Engineer: The target is a MipA/OmpV family protein from Roseateles. Its sequence: MKPMQTLALTALFTAALAASSAASAQAPQAGAAPSQASGGPAHGPRWGVAAISLPRYPGADRQQLLAAPLIEARFGEHFFASTLQGVGADWRPAEGLNLSAALVLDPHWRRRKDMPASWAALDEVKFAAALRLAAEWQLERFTVQISSNSRLGTLVQGRQGAKDLKGGHSLQFDASYGLLATRSLALAVGVSAEAMDKRLGQALFGVNAVQAAAAQLRQHQVKAGLSSLGVFAQAMVPVDSDWTFSARLGLNSLRGDAGNSPLVQKKRQPVVALSISRAF

The starting design is a 72-residue minibinder: RRRRRRTRIRIVIRVLKVVVAYVKVVNDDDDDDIRALQSHIHNLLKEVYADDGDDDDDDDIPFVERFLSAFL

The predicted pose of the binder on its target:
Amino acid sequence: MKPMQTLALTALFTAALAASSAASAQAPQAGAAPSQASGGPAHGPRWGVAAISLPRYPGADRQQLLAAPLIEARFGEHFFASTLQGVGADWRPAEGLNLSAALVLDPHWRRRKDMPASWAALDEVKFAAALRLAAEWQLERFTVQISSNSRLGTLVQGRQGAKDLKGGHSLQFDASYGLLATRSLALAVGVSAEAMDKRLGQALFGVNAVQAAAAQLRQHQVKAGLSSLGVFAQAMVPVDSDWTFSARLGLNSLRGDAGNSPLVQKKRQPVVALSISRAF
Amino acid sequence: RRRRRRTRIRIVIRVLKVVVAYVKVVNDDDDDDIRALQSHIHNLLKEVYADDGDDDDDDDIPFVERFLSAFL
Repeated sequence: MKPMQTLALTALFTAALAASSAASAQAPQAGAAPSQASGGPAHGPRWGVAAISLPRYPGADRQQLLAAPLIEARFGEHFFASTLQGVGADWRPAEGLNLSAALVLDPHWRRRKDMPASWAALDEVKFAAALRLAAEWQLERFTVQISSNSRLGTLVQGRQGAKDLKGGHSLQFDASYGLLATRSLALAVGVSAEAMDKRLGQALFGVNAVQAAAAQLRQHQVKAGLSSLGVFAQAMVPVDSDWTFSARLGLNSLRGDAGNSPLVQKKRQPVVALSISRAF
Repeated sequence: RRRRRRTRIRIVIRVLKVVVAYVKVVNDDDDDDIRALQSHIHNLLKEVYADDGDDDDDDDIPFVERFLSAFL
């Protein structure tokens, strides 16, 4: 697997599995909603494997399967490194409130190999690192998270000596409710929303006049705003004192200018994430 | 002597069955696939409540099952 594809897998697992881990705690307490980590892992070193099924690109009608190692550790009270959650810091300034900042890989890309051949005039959307800022609030069974990714690298590589287009910003909102918290299963359901700035949205979903003519697509402009709404369910099973199994099922629906794009082959975008990990 | 690990592994298997059933629903959206998903959710919840050992938990299975199925 090429190094860039490996980095993309890590970013995807960070975005998909951050909500599906039983987060900052081992097993949830009886009657409590599962805690979802904002930022880093809750405890000392863990390792395992994770797999994710997701659309080949935002709007695709075909899925891809990615797998990656799960390796994570904390350094002191506030710092962490994780193949899934990135490298960063978190703080708990109040009960139930977690704030974090991390360097992650942005989960928005589109590779040439995943696009129809008739889209040769369209650009790839490149992998990039991003600064992720997040806030998570938990009260009883409810958890609300808002986060932003600010891309730090190339979005679209320039053609014929033109400068690369860089950056792009996205905003994610999740709200979840703990349905069940027994000693053998923590189960939560939730809703999610994503918004993108113009730059990111246009790269993923826009078609300019030259591209439209060459690919025989209609021209499409994407403004900043809502890009998707979704629902999800997540489960965590503490197999024993060391091993934990996690699963997340999600279904996102592309909305707004993103959803109206001629590049969207299917508005419904399912995601499945699984992991098995253990304390070291 | 009894291994709670074996019970937890059965619960993992039931979660995986729910995952597989979910994939079929999102690809096909057939009434039979939805019924299969609901059946797998029911079986998962029964196994979880049996492991918990509390008879009052059985009263919650229909509500949790319906809510989870409707939500996803």

Where does it sit?

Analyst: Against the target's strands and neighbouring loops, around Leu179 to Val189 and Val231 to Leu274. The structures and binding effects here are all computed, not measured.

Engineer: Each step is compared with the best design so far, the reference. Does Y22E help or harm binding?

Analyst: It harms predicted binding. The binder's Tyr22, in helix 1, packs against the target's Leu249 and Val272 and hydrogen-bonds to the Gly250 backbone. The variant has no reliable pose, but a charge probably suits that greasy patch poorly.

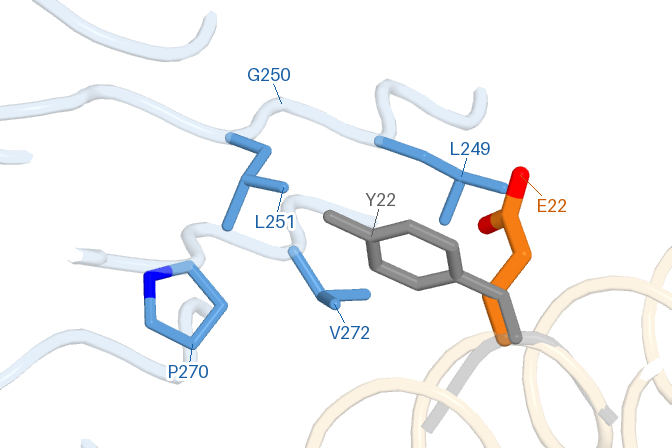
Y22E overlaid on the earlier pose near Leu249, Gly250 and Val272, with the old side chain gray, the new orange and target residues blue. These views use one predicted model apiece and draw its polar contacts as dashes; the discussion ignores those that don't recur across predictions.

Engineer: Does I11V gain or lose affinity?

Analyst: Neither; predicted affinity is about the same. Ile11 in helix 1 rests on the target's Val237. Valine is also hydrophobic and branched, though its placement is uncertain. The reference stays.

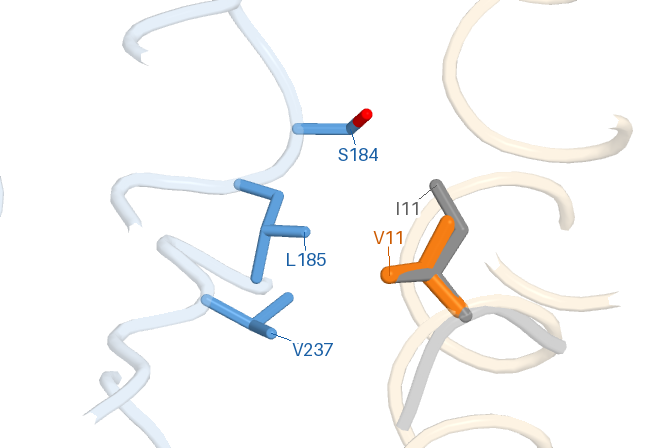
I11V beside the target's Leu185 and Val237.

Engineer: Suppose we introduce V18L/D51W/D52E. What happens?

Analyst: Predicted binding decreases. In helix 2, Asp51 hydrogen-bonds to the target's Ser184 and, through its backbone, Arg183. Val18 only grazes the target's Leu249, and Asp52 its Thr182 and Arg183. Tryptophan may disrupt the polar contacts, but the pose is unresolved and no swap is isolated.

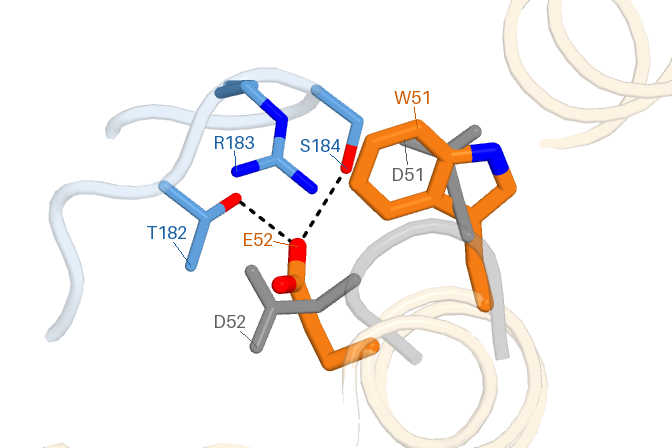
D51W and D52E near the target's Thr182, Arg183 and Ser184.

Engineer: What if we go with R8K/V15T/L72M?

Analyst: Modelled binding gets weaker, with no dependable pose. Arg8 in helix 1 hydrogen-bonds to the target's Arg183 and Pro238 backbones, which lysine may struggle to bridge. Val15 lies on the target's Phe245, and Leu72 on its Ala233. Any of the swaps could be responsible.

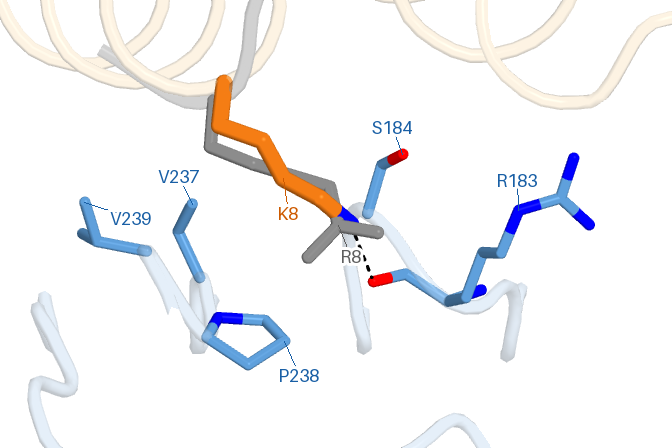
R8K among the target's Arg183, Ser184, Pro238 and Val239.

Engineer: Tell me plainly whether V15Q/L44P/F67W helps or harms.

Analyst: It harms, by prediction, and the pose is doubtful. The original residues, one per helix, touch hydrophobic target residues: Val15 meets Phe245, Leu44 meets Leu185, and Phe67 meets Leu179 and Val189. Added polarity, a helix-breaking proline or extra bulk could each explain it.

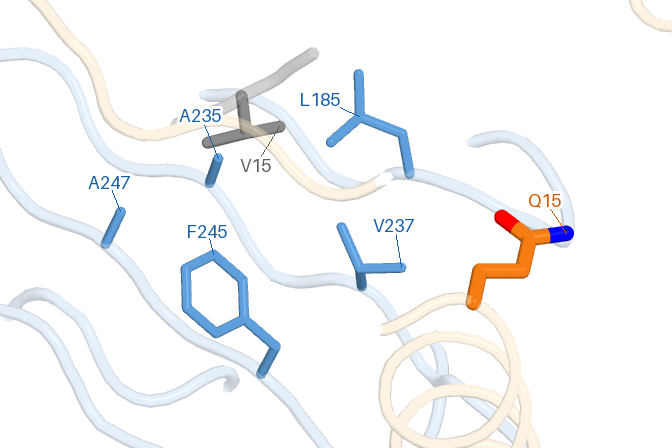
V15Q overlaid on the earlier pose near the target's Val237 and Phe245.

Engineer: Does R5I gain or lose affinity?

Analyst: Neither; computed affinity is essentially conserved. Arg5 in helix 1 forms a salt bridge with the target's Asp240, while isoleucine just brushes Val239 and Asp240. The bridge seems dispensable, but the reference is unchanged.

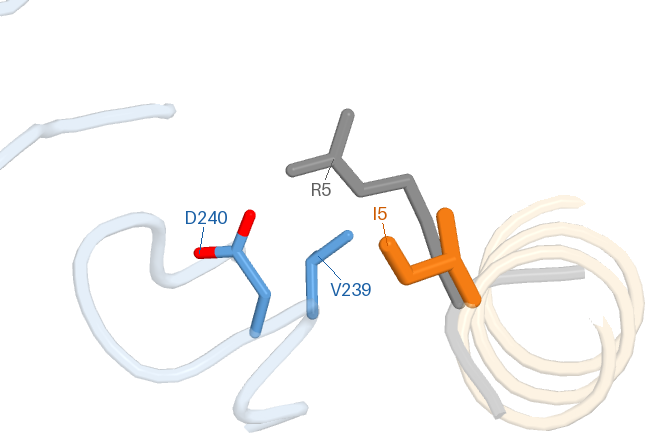
R5I beside the target's Val239 and Asp240.

Engineer: Say we introduce V23M. What happens to binding?

Analyst: It is predicted to increase, making this the reference. Val23 in helix 1 hardly reaches the target's Val272; the longer methionine packs against it, plausibly filling a gap. The binder's Val26 also gains a backbone hydrogen bond to Lys266.

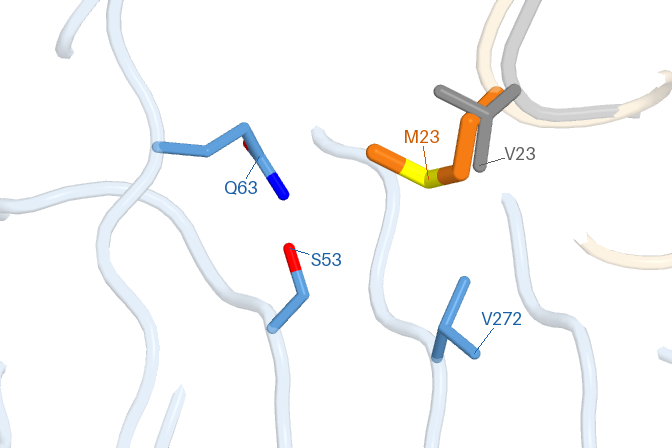
V23M near the target's Ser53, Gln63 and Val272.

Engineer: And if we go with R8F?

Analyst: Predicted binding gets far weaker. Besides its two backbone partners, Arg8 lies against the target's Ser184 and Val239. Phenylalanine's ring cannot make those hydrogen bonds. No trustworthy pose emerges, but this single swap suggests they matter, despite the like charge of the target's nearby Arg183.

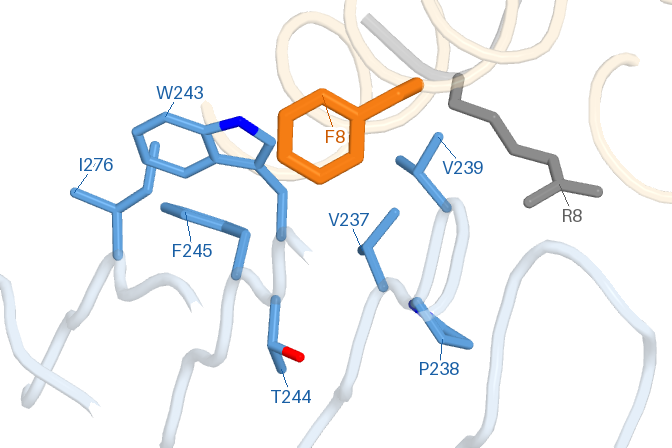
R8F near the target's Val237, Pro238, Val239 and Phe245.

Engineer: Does Y22F help or harm?

Analyst: It helps in the model and becomes the reference. Phenylalanine gives up the Gly250 hydrogen bond but stays on the target's Leu249 and Val272. The binder's Met23 gains Pro270, and Val26 switches its backbone bond from Lys266 to Arg268. Given Y22E, the hydrophobic ring appears to be what counts.

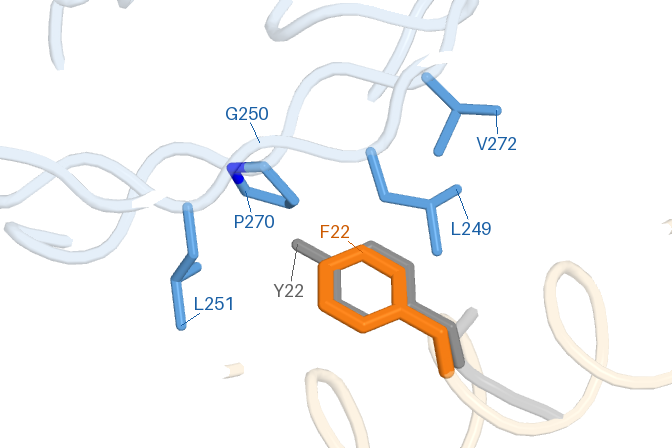
Y22F beside the target's Leu249, Gly250 and Val272.

Engineer: Does D52N gain affinity over that reference, or lose it?

Analyst: Neither, as computed, so it isn't kept. Asparagine retains the contact with the target's Thr182 and adds a hydrogen bond there, while the binder's Leu68 leaves Leu187. These changes may cancel.

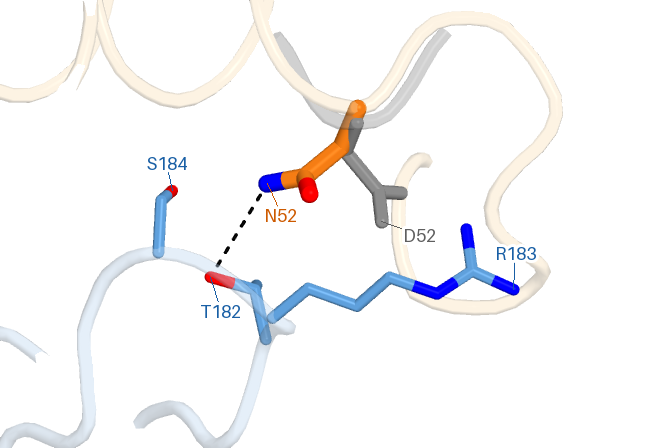
D52N near the target's Thr182, Arg183 and Ser184.

Engineer: What happens if we introduce M23R?

Analyst: Binding is expected to decrease. Arginine hydrogen-bonds to the target's Ser53 but abandons methionine's packing on Pro270 and Val272. Elsewhere, the binder's Val64 gains Leu179 and Leu68 loses Leu187. Length alone seems insufficient; the side chain probably needs to be nonpolar too.

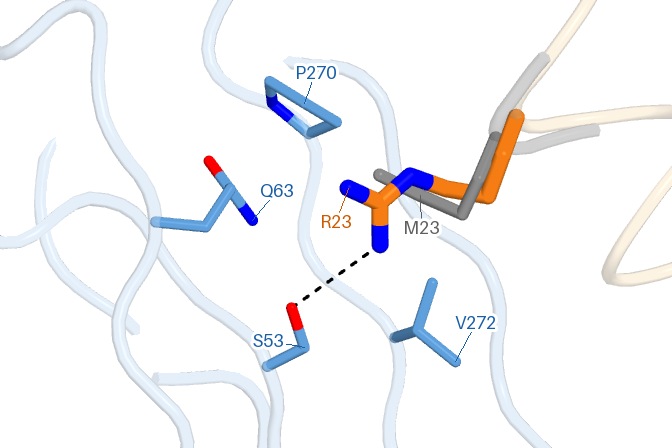
M23R among the target's Ser53, Gln63, Pro270 and Val272.

Engineer: What if we go with D28T/D52N/F71A?

Analyst: Predicted binding improves, and all three enter the reference. Position 28 makes no lasting contact either way, and Asn52 hydrogen-bonds to the target's Arg183. In helix 3, alanine surrenders Phe71's packing on Val189, Gly190, Val191 and Val231. The binder's Leu44 and Val64 gain packing, and its Asp60 forms a salt bridge with Arg141, while Val26, Tyr49 and Leu68 lose contacts. The binder may settle differently, but no single swap can take credit.

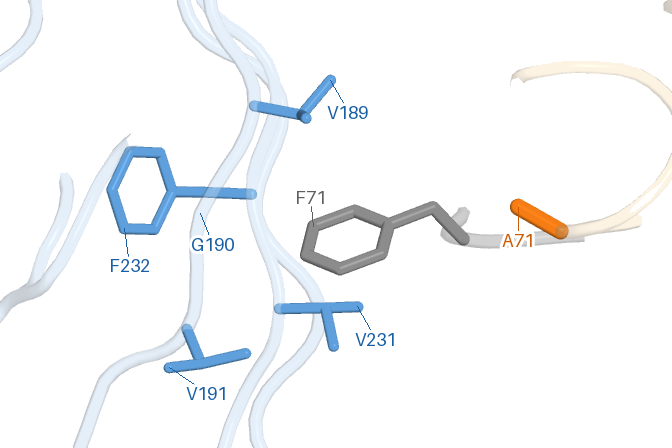
F71A near the target's Val189, Gly190, Val191 and Val231.

Engineer: Does V25A/N27E/D55P help or harm?

Analyst: It helps predicted binding and becomes the reference. In helix 1, position 25 stays off the target and position 27 still only skims its Lys266. Proline removes loop residue Asp55's salt bridge with Arg183, while the binder's Tyr49 regains Leu180. These contacts don't clearly explain the gain.

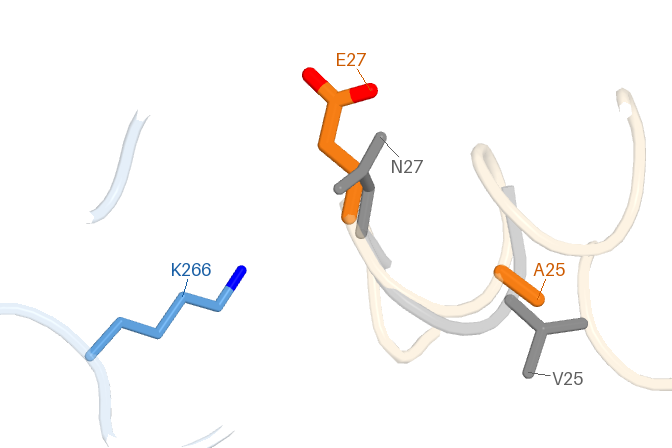
V25A and N27E with the target's Lys266.

Engineer: Does D60L gain or lose affinity?

Analyst: Neither; modelled affinity holds about level. Asp60 in helix 3 lightly contacts the target's Leu179 and Leu180. Leucine packs on both, but the pose shifts, perhaps offsetting that. The reference stays.

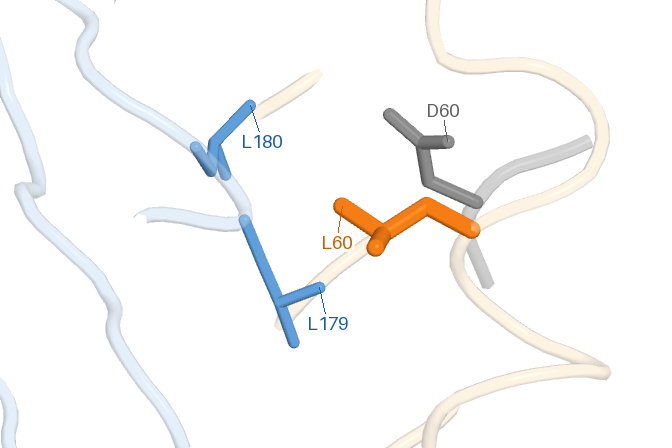
D60L beside the target's Leu179 and Leu180.

Engineer: Which design is best overall?

Analyst: The one carrying Y22F/V23M/V25A/N27E/D28T/D52N/D55P/F71A, with a confidently modelled interface and far better predicted binding than the start: RRRRRRTRIRIVIRVLKVVVAFMKAVETDDDDDIRALQSHIHNLLKEVYADNGDPDDDDDIPFVERFLSAAL

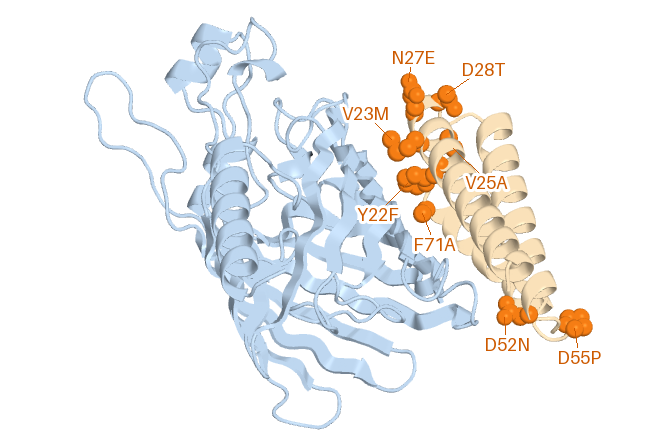
The final complex, target pale blue and binder pale orange, with changed side chains as orange spheres.

Engineer: So what does this target want from a binder?

Analyst: The predictions favor a hydrophobic face on helix 1. The binder's Ile11, Val12, Val15 and Leu16 cover the target's Val237 and Phe245, while Val19, Phe22, Met23 and Val26 cover Leu249, Leu251, Pro270 and Val272. Position 22 does best with a plain aromatic ring, and 23 with a long nonpolar chain.

At the target's loops, they favor arginine at binder position 8, with polar Asp51 and Asn52 bonding to Thr182, Arg183 and Ser184. The binder's Val48, Tyr49, Phe63, Val64 and Phe67 add packing around the target's Leu179, Leu180, Leu185 and Val189, though their individual contributions are unknown, and position 71 can be small. Avoid glutamate at 22, arginine at 23 and, above all, phenylalanine at 8.